Designing a minibinder against a molybdenum ABC transporter ATP-binding protein

The binder covers a patch of helices and loops on the ATP-binding protein of a molybdenum ABC transporter from Pseudomonadota. This surface mixes aromatic rings and leucines with histidines and several positively charged arginines.

Target sequence: MSILVEVALARGDFTLDVSIATENRVIALFGPSGAGKTSILDIVAGLSRAARGRVVIDGAVLQDTASGIFVPPHRRGIGYVFQEGRLFPHLSVRRNLLYGAWLRRRQRQLATLDEVTDLLAIGHLVGRDVKRLSGGEKQRVAIGRALLSAPRMLLLDEPLAALDDARKKETLPYIERLRDAFALPMIYVSHNRAEVERIATEIVHVAKGRIVRPPTK

The starting binder has 69 residues and three helices: SKEDEKFKKEVYEDIINKAQKESGTGVPTKEEVKKAAKDRFKSIGTDISEEDLKELEEFFEEWKKKKNQ

The two are predicted to dock like this:
């Protein structure tokens, strides 16, 4: 089982109750804003706790409320790519990239800095200030930082949503390259049908905190 | 490695500088440094290990000694 996320959570008026169990390595969560897609990612990353249920990734139990298991985020091996990249603006591109590698420096590296920068076509950017990067370049650097953390899984939360169309077209192929270059479980969150159909093997539809059947086309 | 130790210092200095800016006093408390570390790693989707926190605390004590000179 590549991805098992069977969890429930209540926060104010919002209720999450989802069951995802798949052998597919690369899945998408598709649905409207506020559906609970980010809440699912935060639970998988250990940034939020499920009130009930379990999270199992490639046989590793990350949370199981019945058994009292909760693996802290730093032991989950998760590379998390956010919508706005979240690069540290006072650090160079190189230092942003190596911040990820430093975080997991005691672990076996997935790829070297050179391999990551070659894959993402950002080698020419390593000496630059973050402020001089385009949005697409920022996202590629953020992906690189995540890859350098020696991840066992990638979570991408609306990674293209803040980009204009030209930057989306420029950046999407790099996400495909990393998907194909590494045999990692991936959850790709988007509200854009064309993106999820291009990236993922399986599309999980989420609405109002639940897994739903695809609506009529 | 020696390159890893150099970069470790840069990461810890970044965290201490964040705590300084947030403290308003120029010399943050230990609790302010720990909060800055937790905030920094949370912003990139993770947390800081207890081992790394201990290393940061040791680095911070040395940093304080230099600040007093």
């Amino acid at each position: 089982m590549s991805i098992l996320v069977e969890v429930a959570l209540a926060r104010g008026d919002f209720t999450l109750d989802v069951s995802i169990a798949t052998e597919n390595r690369v899945i998408a969560l598709f649905g409207p804003s506020g559906a609970g897609k980010t809440s699912i990612l935060d639970i998988v990353a250990g940034l939020s706790r499920a009130a009930r249920g379990r999270v199992v990734i490639d046989g590793a139990v990350l949370q199981d409320t019945a058994s009292g298991i909760f693996v802290p985020p730093h032991r989950r091996g998760i590379g998390y790519v956010f919508q706005e990249g979240r690069l540290f603006p006072h650090l160079s591109v190189r230092r942003n990239l190596l911040y990820g590698a430093w975080l997991r420096r005691r672990q076996r590296q997935l790829a070297t800095l050179d391999e990551v920068t070659d894959l993402l076509a950002i080698g020419h950017l390593v000496g630059r200030d973050v402020k001089r990067l385009s949005g697409g370049e920022k996202q590629r650097v953020a992906i690189g930082r995540a890859l350098l953390s020696a991840p066992r899984m990638l979570l991408l939360d609306e990674p293209l949503a803040a980009l204009d169309d030209a930057r989306k077209k420029e950046t999407l192929p790099y996400i495909e390259r990393l998907r194909d270059a590494f045999a990692l479980p991936m959850i790709y969150v988007s509200h854009n049908r064309a993106e999820v159909e291009r990236i993922a093997t399986e599309i999980v539809h989420v609405a109002k905190g639940r897994i739903v059947r695809p609506p009529t086309k | 490695s020696k390159e890893d130790e150099k970069f470790k210092k840069e990461v810890y200095e970044d965290i201490i500088n964040k705590a300084q800016k947030e403290s308003g006093t120029g010399v943050p408390t230990k609790e302010e440094v720990k909060k800055a570390a937790k905030d920094r790693f949370k912003s990139i989707g993770t947390d800081i290990s207890e081992e790394d926190l201990k290393e940061l605390e040791e680095f911070f004590e040395e940093w304080k000694k230099k600040k007093n000179q």

The structures and the effect of every mutation come from computational prediction, not from measurement. Mutations are always in the binder, and any residue numbered above 69 belongs to the target. At the start, the binder's first helix lies against Leu98, Tyr99 and Trp102, its second against Phe88 and Tyr99, the following loop against His74, and its third near Arg105 and Arg106.

The first design carries S43F, and computed binding goes up. Ser43, in the second helix, makes only a backbone hydrogen bond to the target's Arg86. Phenylalanine keeps that bond and lays its ring against Arg86 and Phe88, probably burying more surface. S43F is carried forward.

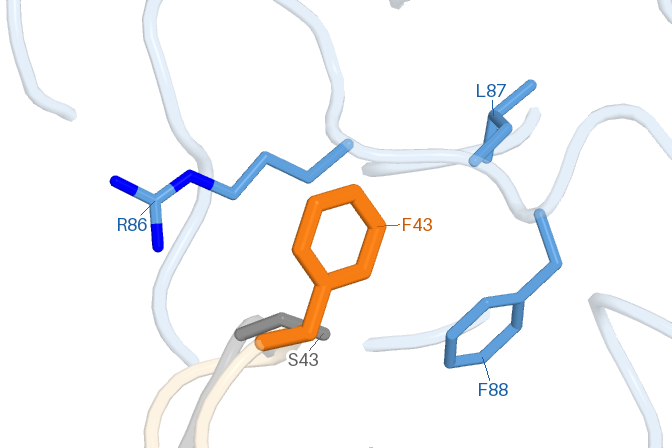
S43F beside target Arg86, Leu87 and Phe88, with the old side chain in gray, the new one in orange and the target's residues in blue. Dashes in these pictures mark polar contacts in a single prediction; the text follows the consensus of the predictions, so the two can differ.

Adding E10L, F41L, D47Y and E51D leaves predicted affinity about the same. Leu10 gives up salt bridges to Arg94 and Arg95, and Leu41 loses Trp102. Tyr47 trades hydrogen bonds to His74 for contact with the target's Leu47, while position 51 has no stable partner either way. Gains and losses may cancel, and the mutations are not kept.

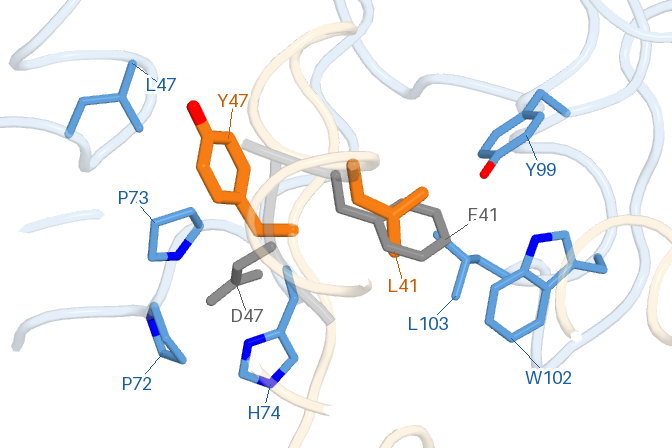
D47Y and F41L with target Leu47, Pro73, His74, Tyr99, Trp102 and Leu103.

With F7R, R40D, K42Q and D52N, predicted affinity rises. Arg7 rests on Leu98 and Trp102, where phenylalanine met Leu98 and Ala101. Position 40 stays on Phe88 but moves its hydrogen bond from His90 to Tyr99. Position 42 still only grazes Arg86, and Asn52 keeps Trp102 without the former salt bridge to Arg105. A less positive second helix may suit this arginine-rich surface, though no single mutation can take the credit. All four are kept.

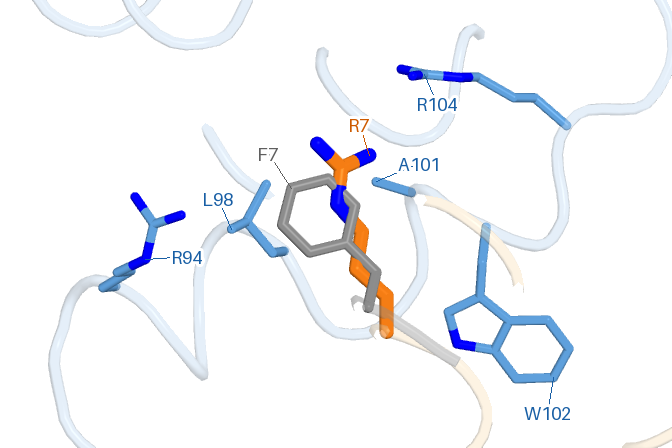
F7R among target Arg94, Leu98, Ala101 and Trp102.

Next come R7Y, D47M and N52Y, and computed binding goes down sharply. Tyr7 leaves Leu98 for Arg95 and Tyr99, Tyr52 adds Leu103, and Met47 loses the hydrogen bonds to His74. The whole binder shifts, perhaps because the new side chains do not fit the earlier arrangement. The best design so far stands.

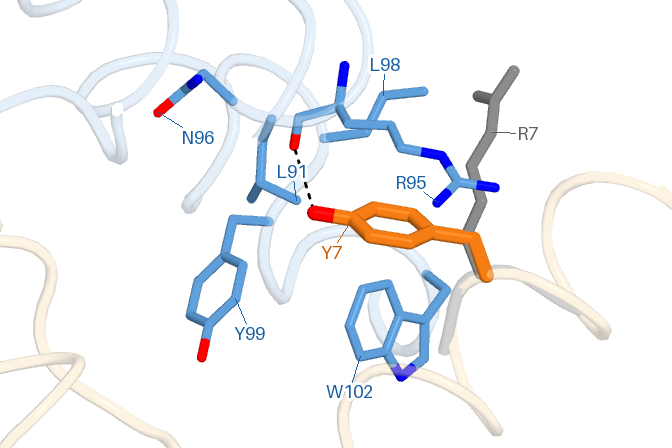
R7Y near target Arg95, Tyr99 and Trp102, with the earlier binder superimposed on this design's pose.

F41A on its own is predicted to be harmful. The ring of Phe41 touches Tyr99, Trp102 and Leu103, whereas alanine makes no lasting contact here. Lost hydrophobic packing is the likely cost in this sequence context, and Phe41 stays in the best design so far.

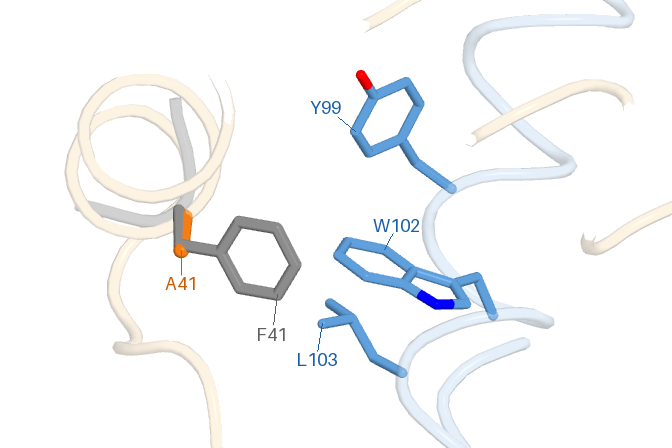
F41A facing target Tyr99, Trp102 and Leu103.

When R7L, I44E, D47Q and E51D are combined, predicted affinity falls steeply. Leu7 keeps the partners of Arg7, and Asp51 loses only a faint touch on Arg105. Glu44 gains a salt bridge to Arg145 but lets go of Tyr99, and Gln47 loses His74. A salt bridge may not repay the cost of stripping water from a charge placed among aromatic rings. The design is set aside.

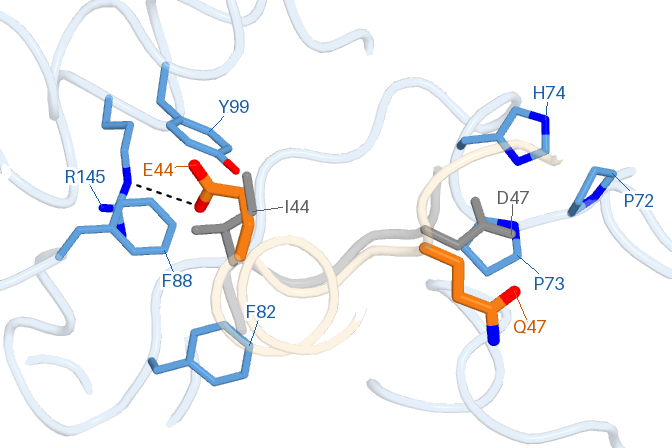
I44E and D47Q with target Pro73, His74, Phe88, Tyr99 and Arg145.

The set R7Y, V11T and I44A is predicted to be very harmful. Beforehand, Val11 and Ile44 both press on Tyr99, and Arg7 lies on Leu98 and Trp102. Afterwards the binder cannot be placed reliably, so there are no new contacts to read. A weakened hydrophobic centre is a plausible cause, and none of the three is retained.

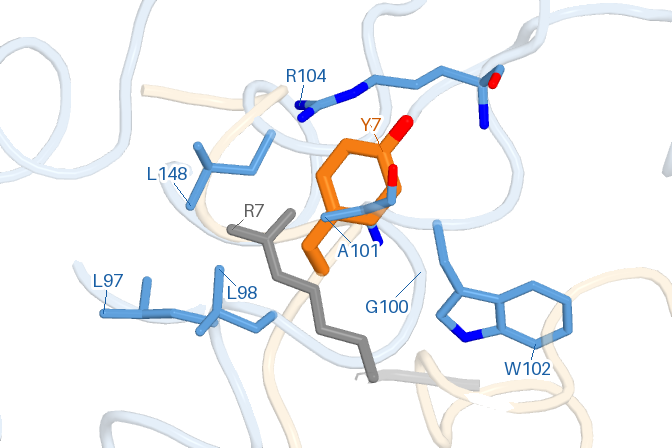
R7Y near target Leu98, Ala101 and Trp102, with the variant superimposed on the earlier design's pose.

With Y12E, F41A and D47S, computed binding goes up. Glu12 only brushes Trp102, on which tyrosine rested. Ala41 gives up the ring's packing, but its backbone now hydrogen bonds to Tyr99, and Ser47 preserves the hydrogen bonds to His74 without a charge. Since F41A alone lowers predicted affinity, its companions seem either to outweigh that cost or to change it. This becomes the best design so far.

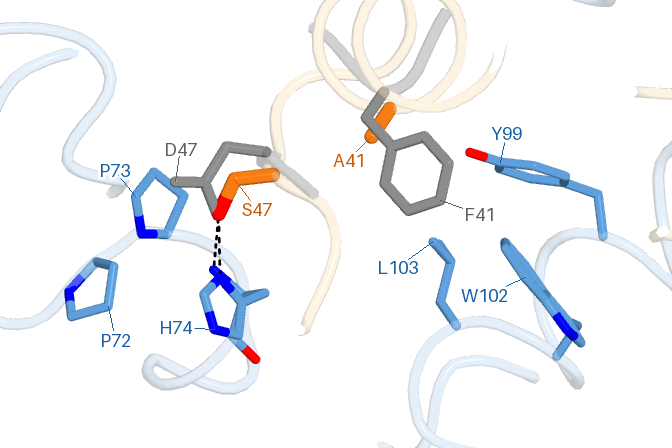
D47S and F41A with target Pro73, His74, Tyr99, Trp102 and Leu103.

The single mutation V11T makes predicted affinity fall a long way. Val11 nestles against Leu98, Tyr99 and Trp102. Threonine has nearly the same shape, yet it holds none of these contacts and the binder moves. The likely reason is that a hydroxyl replaces a methyl group in a nonpolar site. Valine stays.

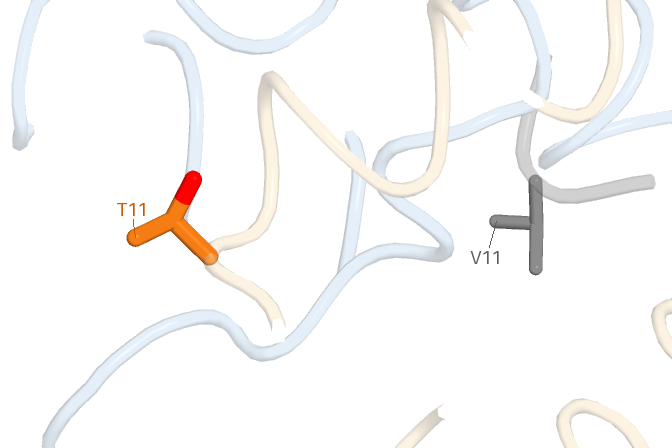
V11T, with the earlier binder superimposed on this design's pose.

K8R is predicted to be harmless, with no real gain. Like lysine, arginine lies along Trp102 and Arg105, though its positive charge now comes close to that of Arg105. New contacts between the binder's Glu12 and Trp102 may offset the repulsion. Lys8 is retained.

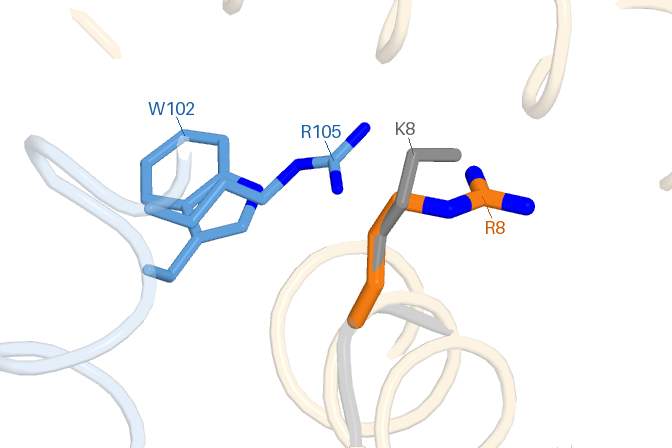
K8R beside target Trp102 and Arg105.

For E12A, D14V and D40E, computed binding goes far down. Ala12 loses a marginal contact with Trp102, and Glu40 meets Phe88 and Tyr99 just as aspartate does. The clearest change is at position 14, where valine keeps Leu91 but loses both the packing and the salt bridge with Arg95. That loss is a reasonable suspect, and the design is dropped.

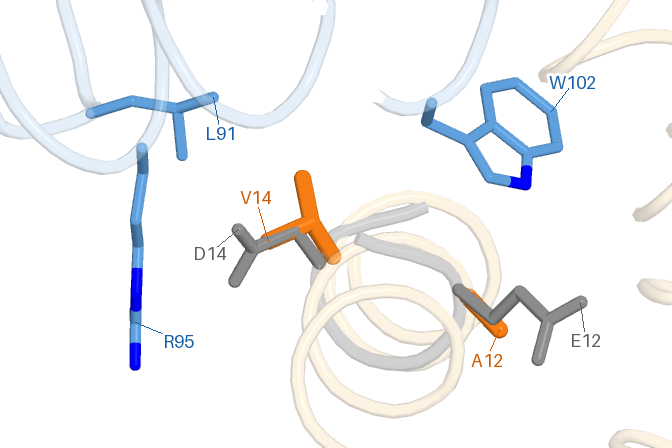
D14V and E12A with target Leu91, Arg95 and Trp102.

Together, E10R, V11I, D40H and E51P bring a large fall in predicted affinity. Glu10 pairs with Arg94 and Arg95, whereas Arg10 sets a positive charge beside Arg95. Ile11 and His40 keep their predecessors' partners, and Pro51 touches Arg105 in place of Arg106. Charge repulsion could contribute, as could a proline disturbing the third helix. None is kept.

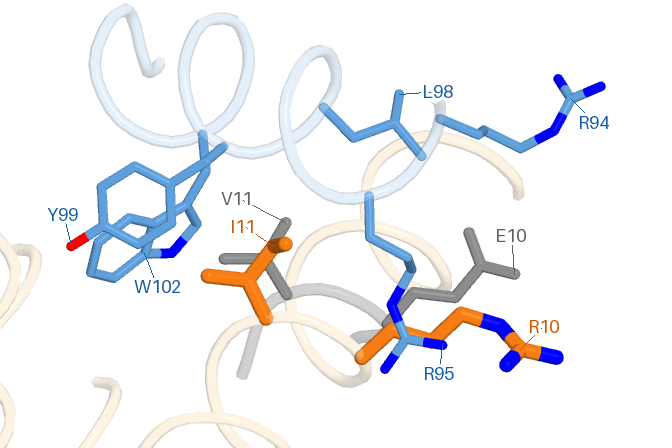
V11I and E10R with target Arg94, Arg95, Leu98, Tyr99 and Trp102.

D14L, I44D and T46V are predicted to be strongly harmful as a group. They replace residues that touch Leu91 and Arg95 (Asp14), Phe88, Tyr99 and Arg145 (Ile44), and Leu103 (Thr46). No trustworthy arrangement of the complex emerges, so contacts cannot settle the cause, although removing a salt bridge and charging a hydrophobic position are both candidates. The best design so far is unchanged.

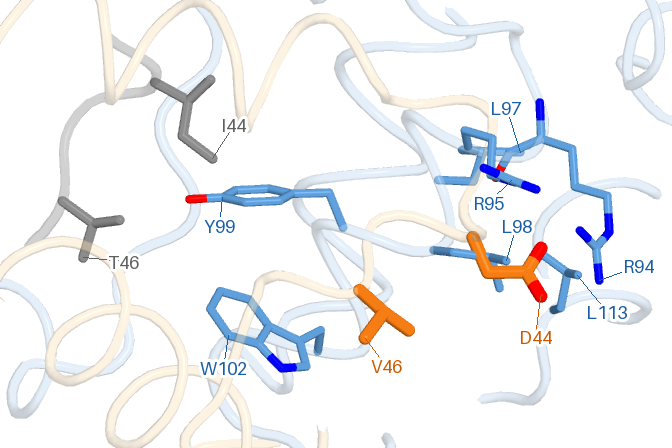
I44D and T46V with target Arg95, Leu98, Tyr99 and Trp102, the variant superimposed on the earlier design's pose.

A design with V11F, E13K, F43A and E51D sees computed binding go down. Phe11 keeps valine's partners and adds Arg95, while position 13 remains off the interface. Ala43 retains the backbone bond to Arg86 but loses the packing on Arg86 and Phe88, and Asp51 loses Arg106. Removing the ring at 43 probably undoes the benefit of S43F. These mutations are discarded.

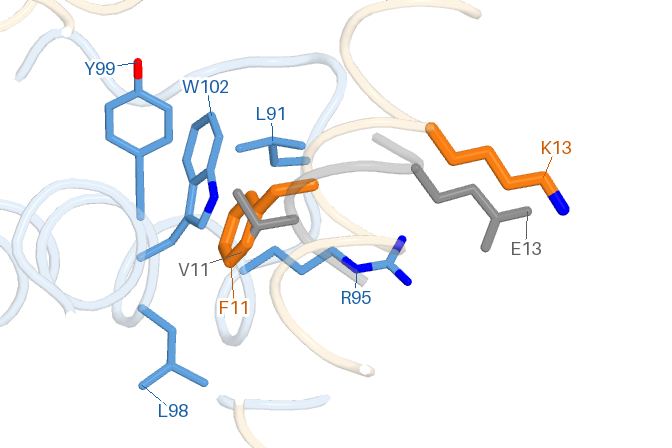
V11F and E13K near target Arg95, Leu98, Tyr99 and Trp102.

With A41L, F43E and S47D, predicted affinity falls. Leu41 reaches Tyr99, Trp102 and Leu103 but lacks alanine's backbone bond. Glu43 keeps the ring's partners and adds a salt bridge to Arg86, and Asp47 still bonds to His74. These local contacts do not readily explain the result, though elsewhere Glu10 loses its bridge to Arg95 and Ile44 parts from Tyr99. The design is not adopted.

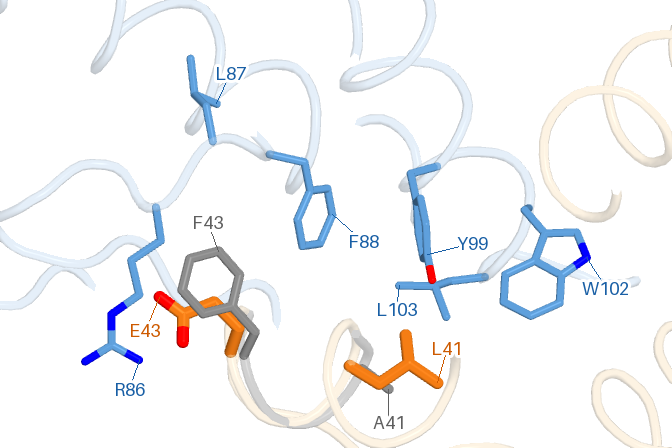
F43E and A41L with target Arg86, Phe88, Tyr99, Trp102 and Leu103.

The best design overall carries F7R, Y12E, R40D, F41A, K42Q, S43F, D47S and D52N, and its predicted binding is far better than that of the starting binder.

Final sequence: SKEDEKRKKEVEEDIINKAQKESGTGVPTKEEVKKAAKDDAQFIGTSISEENLKELEEFFEEWKKKKNQ

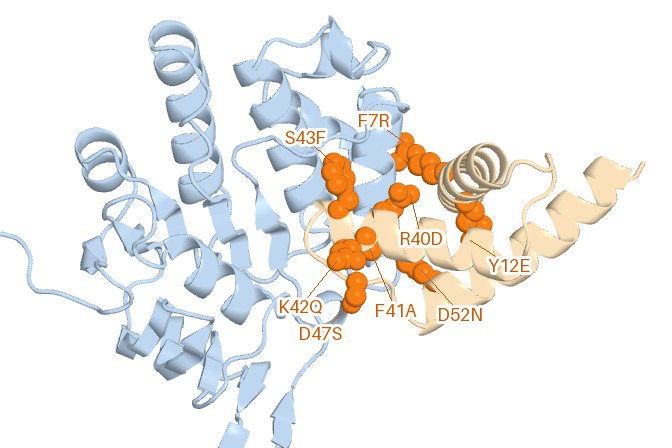
The final complex, with the target in pale blue, the binder in pale orange and the side chains that differ from the start as orange spheres.

The predictions favor a binder that covers the target's Phe88, Leu98, Tyr99 and Trp102 with nonpolar side chains. Single mutations give the clearest evidence, supporting valine over threonine at binder position 11 and phenylalanine over serine at 43. Ile44 appears to belong to the same core, since every design replacing it has much lower computed binding, although each carries other mutations too. Position 41 depends on context, with alanine appearing in an improved design only alongside Glu12 and Ser47.

Around this core, the predictions favor acidic residues facing the target's arginines: Glu10 and Asp14 toward the Arg94 and Arg95 pair, and the untested Glu55 toward Arg105 and Arg106. A small hydrogen-bonding residue at 47 suits His74, though a design with tyrosine there breaks even, and position 8 accepts lysine or arginine. They argue against a polar group at 11, a small or acidic residue at 44, a hydrophobic replacement for Asp14, and a positive charge at 10.